Client: How does a binder grip a mostly helical surface where small alanines and larger oily side chains lie among charged and polar groups? It has to cover the nonpolar parts without leaving the polar ones short of partners. My target is a DUF982 domain-containing protein from the Rhizobium/Agrobacterium group, and my binder is a nanobody.

Target: MRGATSGIFNVDQMNVIRDAHLDWCAEQSIDPGSPVGQQAAKMMFEAFENGHRDRAELIQACDAFVAARQEAVRLGAPAISSNAAD

Starting nanobody: QVQLQESGGGLVQPGGSLRLSCAASGFTDGVYFDSWVRQAPGEGREWVSTINSFGTTKYYADSVEGRFTIARDNVKNTLYLLMDSLKSDDTAVYYCARLTVTDSGGYRTYWGQGTQVTVSS

Predicted complex (target, then binder):
Amino acid sequence: MRGATSGIFNVDQMNVIRDAHLDWCAEQSIDPGSPVGQQAAKMMFEAFENGHRDRAELIQACDAFVAARQEAVRLGAPAISSNAAD
Amino acid sequence: QVQLQESGGGLVQPGGSLRLSCAASGFTDGVYFDSWVRQAPGEGREWVSTINSFGTTKYYADSVEGRFTIARDNVKNTLYLLMDSLKSDDTAVYYCARLTVTDSGGYRTYWGQGTQVTVSS
Repeated sequence: MRGATSGIFNVDQMNVIRDAHLDWCAEQSIDPGSPVGQQAAKMMFEAFENGHRDRAELIQACDAFVAARQEAVRLGAPAISSNAAD
Repeated sequence: QVQLQESGGGLVQPGGSLRLSCAASGFTDGVYFDSWVRQAPGEGREWVSTINSFGTTKYYADSVEGRFTIARDNVKNTLYLLMDSLKSDDTAVYYCARLTVTDSGGYRTYWGQGTQVTVSS
């Protein structure tokens, strides 16, 4: 019963999420261990739990997350770091 | 024709509470982010809170954290802002906004009309 954030995931489901997350981070030049990278992983798990199961859907969820954070920052929210340094 | 409609604003004394609602209609289900943004008289817009479409990830401005709670009911497609311990500085028009992907792969923010919150003795 390991590897789930808020539900039950099997190994194949975890591999889909992990591969999509690493691919997204690489494409965006984001460290997977950074605060933004970790939030993206959380978003992918939540999207998967809610029926968005293929790689393209998981990637789009993270793109929407980044767009939403950029909008919030324009309106005064603090930025979330994409670096694992510090 | 997508629509966001706020309600629940009003006049309240300092220390009081209000619940704002934002009813969404015409949107396709999916991954999106909903926000509350406020604008006080003579000031620019100030981001208040954001929640993801699943209701599981929530962010708050420092000025409201611990006093305001963002929530959603996905059956009713309704966004809420529960405001406790209200102060005069919370007086503003409160807008809900939804950021979602368009058919062309871009992103667009849709805005409601706003609801007035006035905190005064």

Consultant: The structures and binding effects here are all computed, not measured, with each outcome reflecting how a structure prediction model rates the interface. Numbering runs sequentially along each chain and follows no antibody scheme. The nanobody meets the target with its loops CDR1, CDR2 and CDR3 and part of its framework. Each mutant is built on the running best and compared with it.

Client: What happens with F33Y in CDR1 and F54S in CDR2 together?

Consultant: Predicted binding is weaker. Originally, binder F33 sits against target M43, A64, F65 and A68, while binder F54 covers target E46, A47, N50 and H52. The mutations add a hydroxyl to one ring and remove the other ring. The mutant cannot be placed reliably, and this pair alone cannot tell us which change matters.

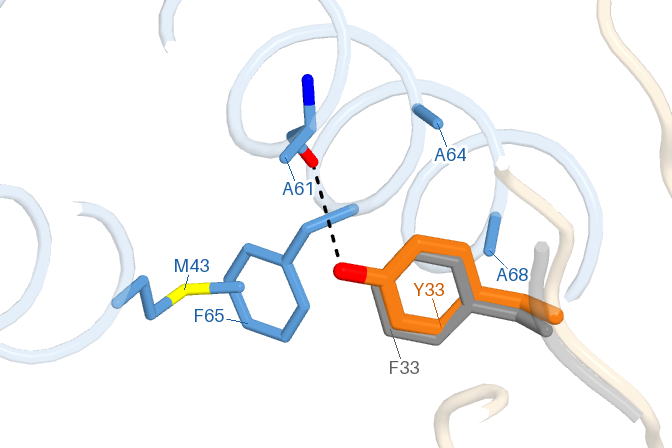
F33Y is shown with target M43, A61, A64, F65 and A68, with the old side chain gray, the new one orange and target residues blue. Here and below, any dashes link polar atoms that lie close in one sampled model; the text counts only contacts that most of the models share.

Client: And F54S alone?

Consultant: It also underperforms in silico, again without a dependable binding geometry. Serine is small and polar, so it probably cannot replace the broad face that phenylalanine lays across the target. The starting design remains the running best.

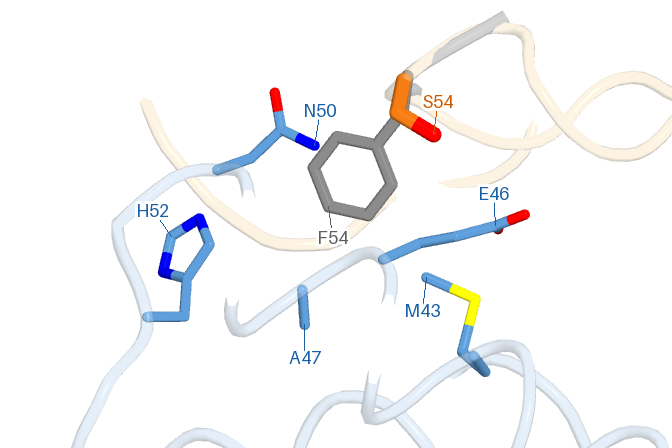
F54S, overlaid on the earlier design's pose, is shown with target M43, E46, A47, N50 and H52.

Client: What about V101R in CDR3?

Consultant: Predicted affinity is far higher, and this becomes the running best. Arginine rests against target Q60, as valine does, and binder Y107 gains a hydrogen bond to that glutamine's backbone. The longer side chain may help settle the loop, and its positive charge may suit a helix carrying target E57 and D63, though no salt bridge appears.

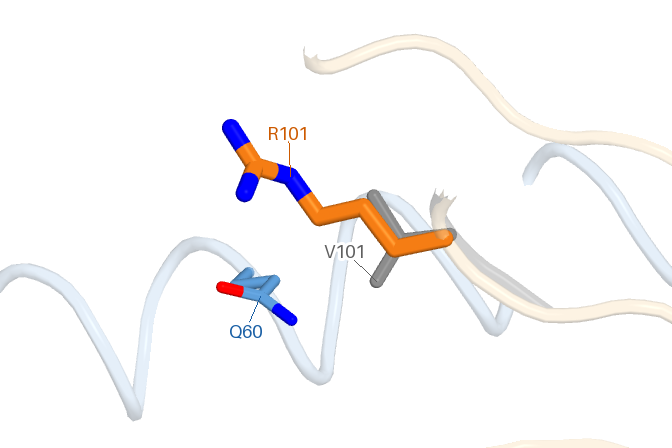
V101R is shown with target Q60.

Client: How does F54I fare?

Consultant: It underperforms in silico by a wide margin. The ring that covers target E46, A47, N50 and H52 is gone, and the complex is too uncertain to assign new contacts. Since isoleucine is also hydrophobic, oiliness alone seems insufficient here.

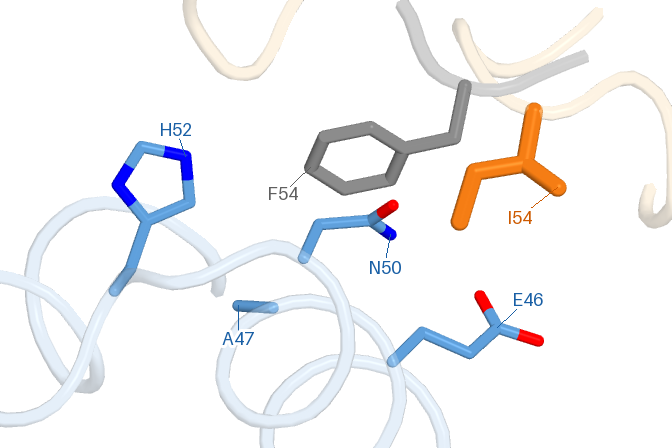
F54I is shown with target E46, A47, N50 and H52.

Client: What does N52Q do in CDR2?

Consultant: Predicted binding is much weaker. Binder N52 hydrogen-bonds to target E46, whereas glutamine loses that bond and leans on target M43. Both side chains end in an amide, so the extra methylene probably carries it out of position.

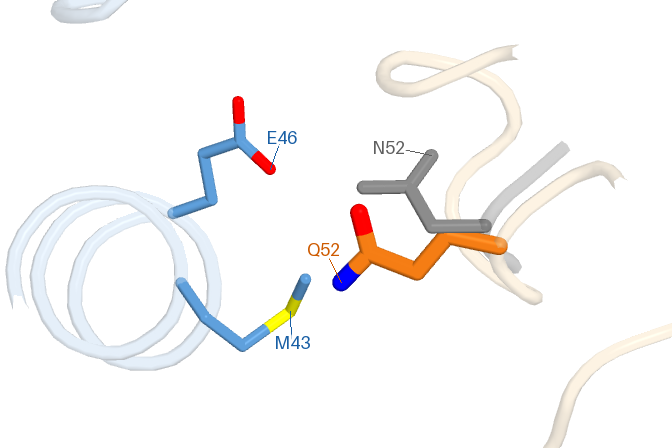
N52Q is shown with target M43 and E46.

Client: And T50D, in the same loop?

Consultant: This mutant has far lower predicted affinity. Binder T50 only grazes target R69, and with aspartate the nanobody has no reliable placement. An acid near arginine might look attractive, but a carboxylate is costly to remove from water, and that cost may go unpaid here.

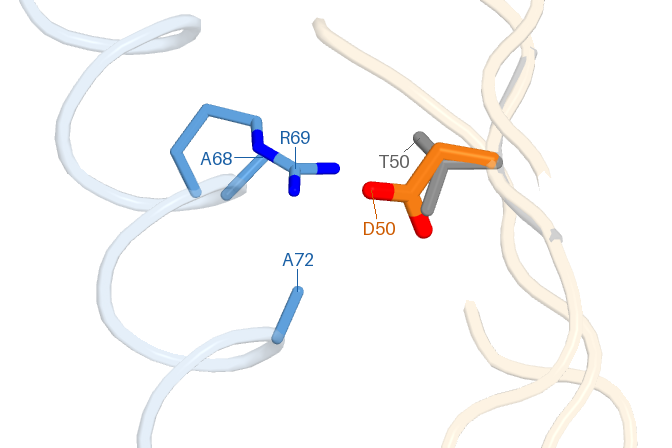
T50D, overlaid on the earlier design's pose, is shown with target A68, R69 and A72.

Client: What about G30N with V31P in CDR1?

Consultant: Together they greatly underperform in silico. In the running best, binder G30 brushes target H52, and binder V31 nestles against target H52 and A61. The mutant's contacts are uncertain. Replacing flexible glycine and introducing rigid proline could reshape the loop, but their effects cannot be separated.

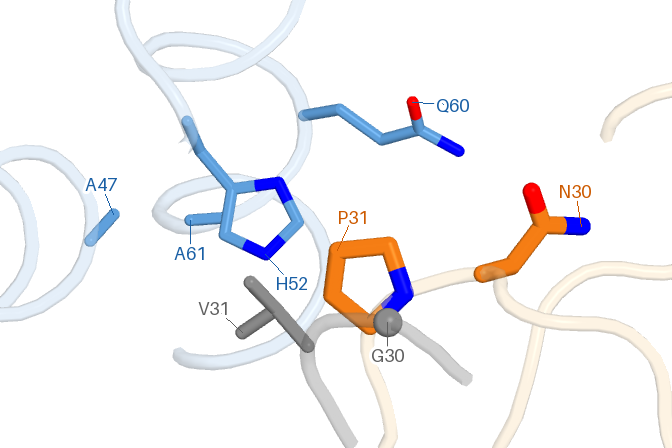
V31P and G30N are shown with target A47, H52, Q60 and A61.

Client: How do F54L and T56H fare together in CDR2?

Consultant: Predicted binding is far weaker, with no trustworthy arrangement of the complex. Leucine replaces the aromatic ring, while bulkier histidine replaces a threonine that hydrogen-bonds to target E46. Either change could disturb the fit around that glutamate.

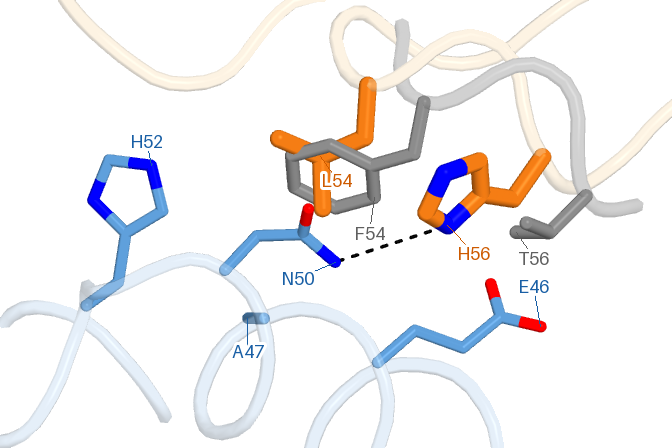
F54L and T56H are shown with target E46, A47, N50 and H52.

Client: And T57N with Y59M, further along CDR2?

Consultant: Predicted affinity is much lower. Binder T57 hydrogen-bonds to target K42 and E46 and lies against M43, whereas asparagine merely skims that methionine. Binder Y59 hydrogen-bonds to target Q39 and contacts F65 and R69, of which its replacement keeps only R69. Losses at both positions plausibly contribute.

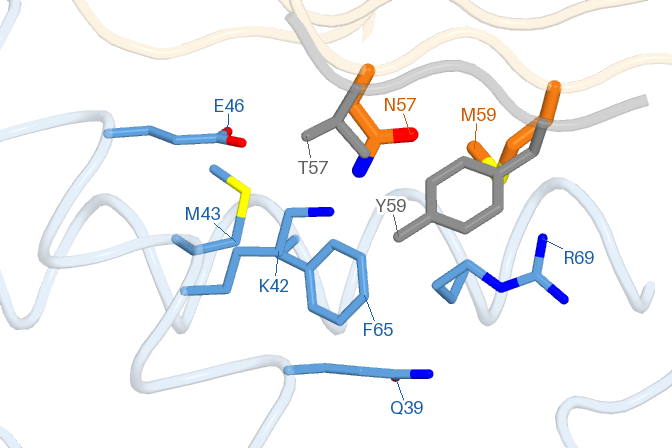
T57N and Y59M are shown with target Q39, K42, M43, E46, F65 and R69.

Client: What does T50N do?

Consultant: Predicted binding is about the same, so threonine stays. A glancing contact with target R69 gives way to equally faint ones with target A68 and A72. Asparagine resembles aspartate in size but is neutral, which suggests that charge is the trouble with T50D.

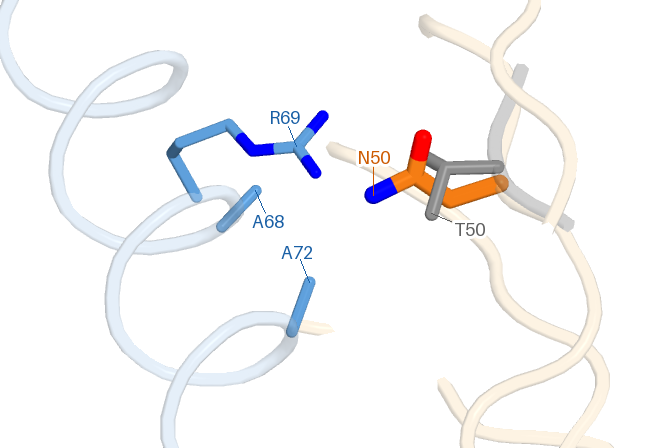
T50N is shown with target A68, R69 and A72.

Client: How about F54W?

Consultant: It roughly matches the running best in silico and is not carried forward. Tryptophan still covers target E46, A47 and N50, though not H52, and binder Y107 gains a hydrogen bond to the backbone of target A64. Set beside serine, isoleucine and leucine, this points to a preference for a flat aromatic face.

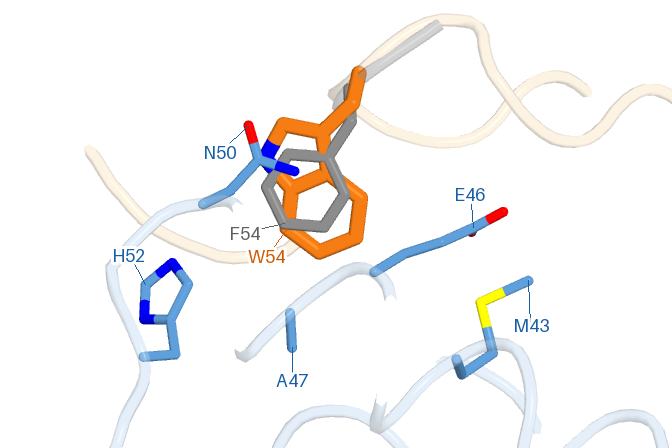
F54W is shown with target M43, E46, A47, N50 and H52.

Client: And R101K in CDR3?

Consultant: Predicted affinity is essentially unchanged, and arginine stays. Lysine hardly reaches target Q60, so close contact there does not explain why both do better than valine. Their shared length and positive charge are likelier reasons.

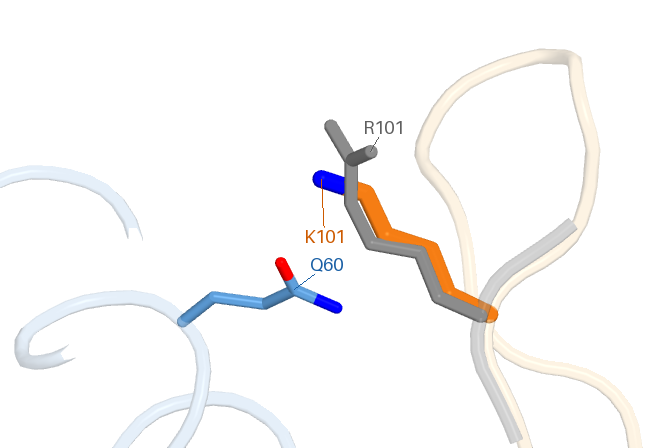
R101K is shown with target Q60.

Client: What happens with V31I in CDR1?

Consultant: It outperforms the running best in silico and takes its place. Isoleucine meets target H52 and A61, just as valine does. Its extra carbon may fill the space more snugly, although the unchanged partners leave that unproven.

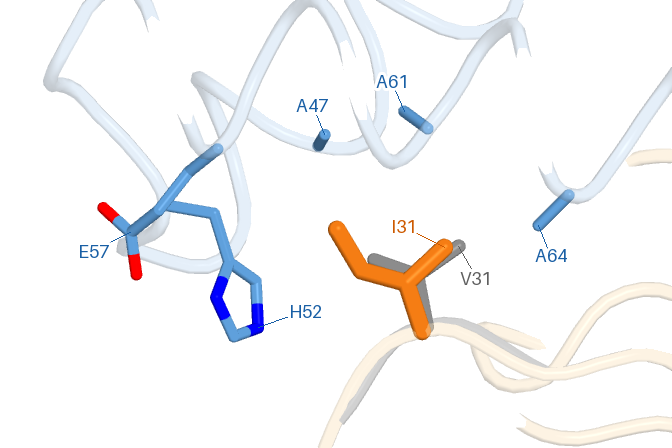
V31I is shown with target A47, H52, E57, A61 and A64.

Client: What about F54S combined with Y59Q?

Consultant: Predicted binding is much weaker. Serine hydrogen-bonds to target N50 but gives up the broad coverage of phenylalanine. Glutamine touches and hydrogen-bonds to target R69, replacing tyrosine's bond to target Q39 and contact with F65. The new polar contacts apparently cannot make up for the lost rings. F54S is unfavorable alone on the starting design, so the share due to Y59Q is unclear.

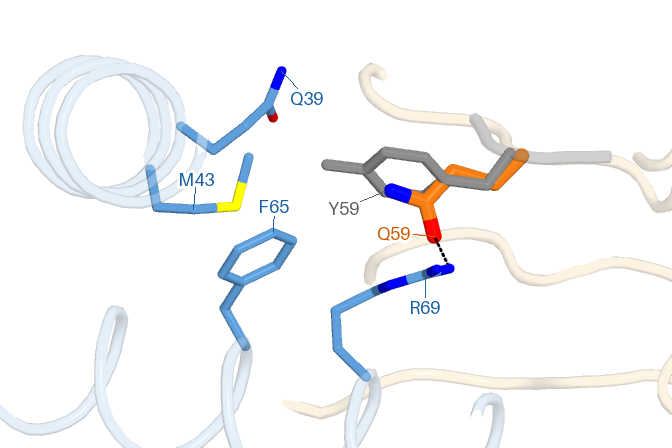
Y59Q is shown with target Q39, M43, F65 and R69.

Client: How does L99Y in CDR3 fare?

Consultant: Its predicted affinity is far lower. Leucine and tyrosine both lie against target A67 and A68, but binder Y107 loses its own contact with target A67. The larger ring may crowd its loop neighbor away from the helix.

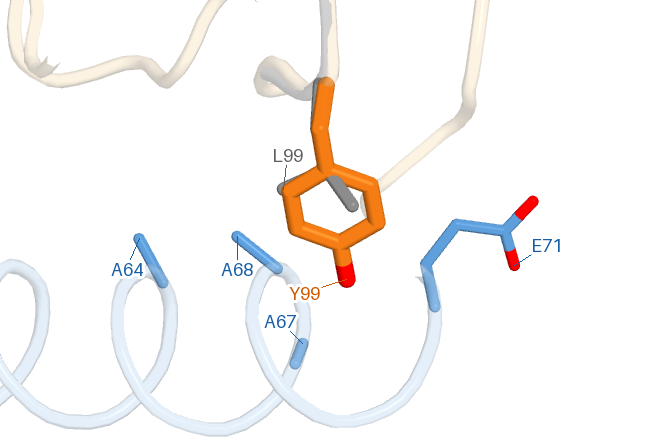
L99Y is shown with target A64, A67, A68 and E71.

Client: And F33V in CDR1?

Consultant: That mutant underperforms heavily in silico. Valine keeps the contacts with target A64, F65 and A68 but no longer reaches M43. Binder L99 picks up target A64, evidently without compensating. This nonpolar patch seems to need the reach and bulk of phenylalanine.

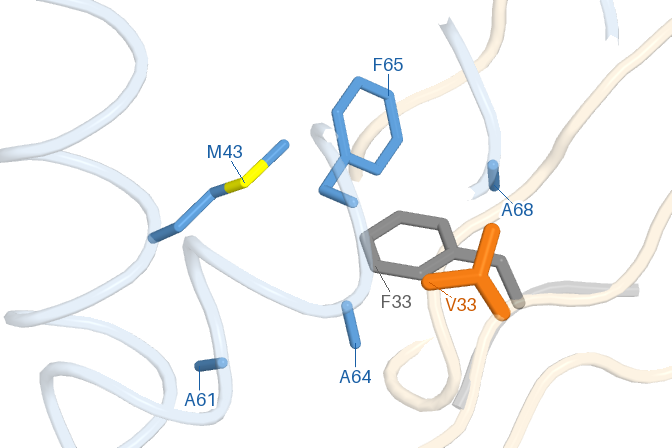
F33V is shown with target M43, A61, A64, F65 and A68.

Client: What do N52W and T57K do together in CDR2?

Consultant: They make predicted binding far weaker. Tryptophan spreads over target M43, E46 and A47 but lacks asparagine's hydrogen bond to E46. Lysine contacts target K42 and M43, loses threonine's bonds to K42 and E46, and puts its positive charge near that of K42. Binder F54 also loses contact with target E46. Lost bonds, crowding and repulsion could all contribute.

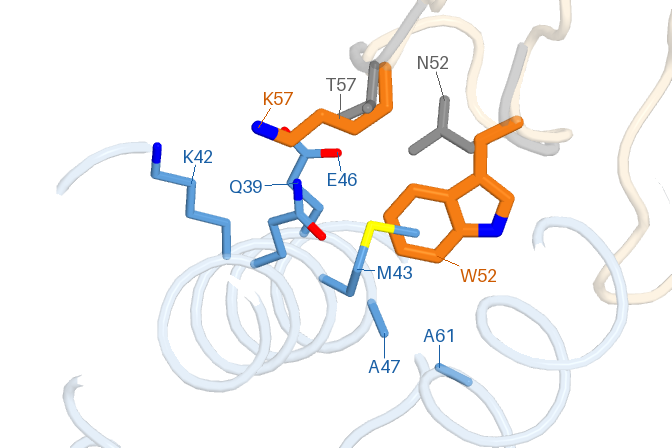
T57K and N52W are shown with target Q39, K42, M43, E46, A47 and A61.

Client: How about Y107V in CDR3?

Consultant: Predicted affinity is sharply lower. Tyrosine lies along target D63, A64 and A67 and hydrogen-bonds to the backbone of target Q60 and A64. With valine, the nanobody's position is unresolved. A short side chain with no hydroxyl presumably cannot do either job.

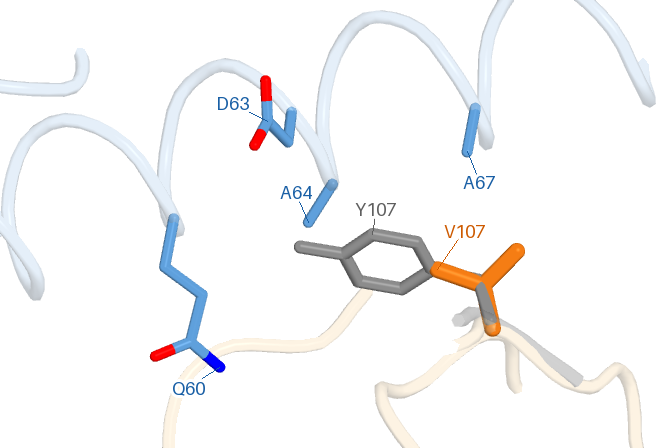
Y107V is shown with target Q60, D63, A64 and A67.

Client: And G30S in CDR1 with L99I in CDR3?

Consultant: Predicted binding is stronger, and both mutations join the running best. Serine, like glycine, only brushes target H52, and isoleucine keeps leucine's contacts with target A67 and A68. The gains appear elsewhere: binder D29 hydrogen-bonds to target Q60, and binder I31 now also meets target E57 and Q60. CDR1 may be sitting closer, but neither mutation can be credited alone.

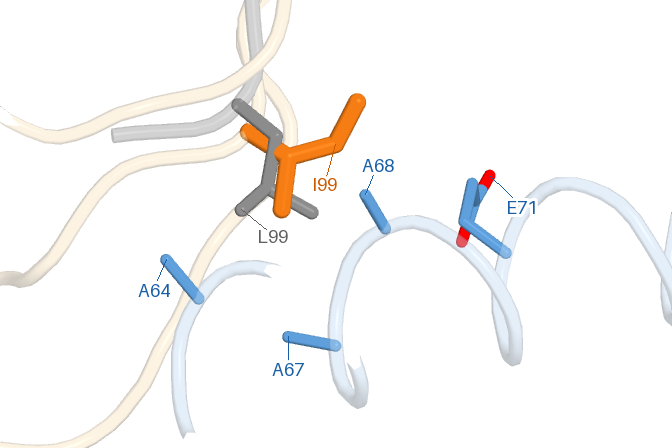
L99I is shown with target A64, A67, A68 and E71.

Client: Which design is best overall?

Consultant: The one carrying G30S, V31I, L99I and V101R. Its predicted affinity is far higher than the starting design's, and its interface is modelled with confidence, though whether it really binds is unknown.

Its sequence is: QVQLQESGGGLVQPGGSLRLSCAASGFTDSIYFDSWVRQAPGEGREWVSTINSFGTTKYYADSVEGRFTIARDNVKNTLYLLMDSLKSDDTAVYYCARITRTDSGGYRTYWGQGTQVTVSS

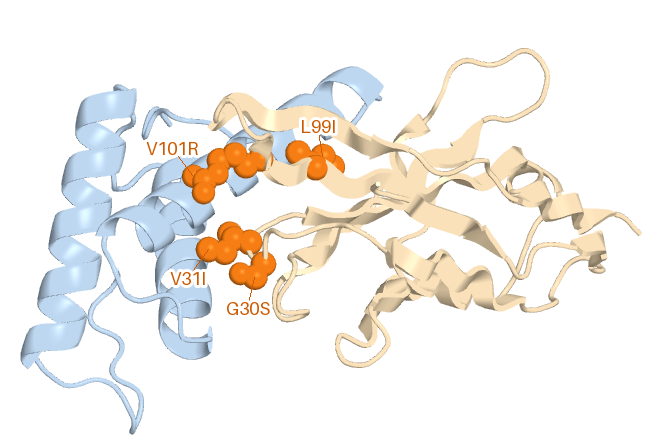
The whole final complex is shown with the target pale blue, the binder pale orange and the side chains that differ from the start as orange spheres.

Client: So what does this target want from a binder?

Consultant: The predictions favor aromatic faces laid against its helices. That means phenylalanine at binder position 33 for the patch around target M43 and F65, phenylalanine or tryptophan at binder position 54, and tyrosine at 107, where it both covers the helix and bonds to its backbone. Binder Y59 also looks worth keeping, although it is only changed in pairs.

Around target E46, they favor short, neutral hydrogen-bonding side chains: binder N52, T56 and T57, with the cleanest evidence for N52. Branched aliphatic residues suit the alanine-rich helix, with isoleucine at binder position 31 and isoleucine or leucine at 99. Binder position 101 does best with a long, positive side chain. Framework residues V37, W47 and W111 gather around target L75, though no mutant tests them.

The predictions argue against shrinking the binder's aromatic anchors, lengthening its N52, or placing an acid at position 50 or a bulky ring at 99. Less certainly, because they come with other mutations, proline at binder position 31 and a positive charge beside target K42 also look best avoided.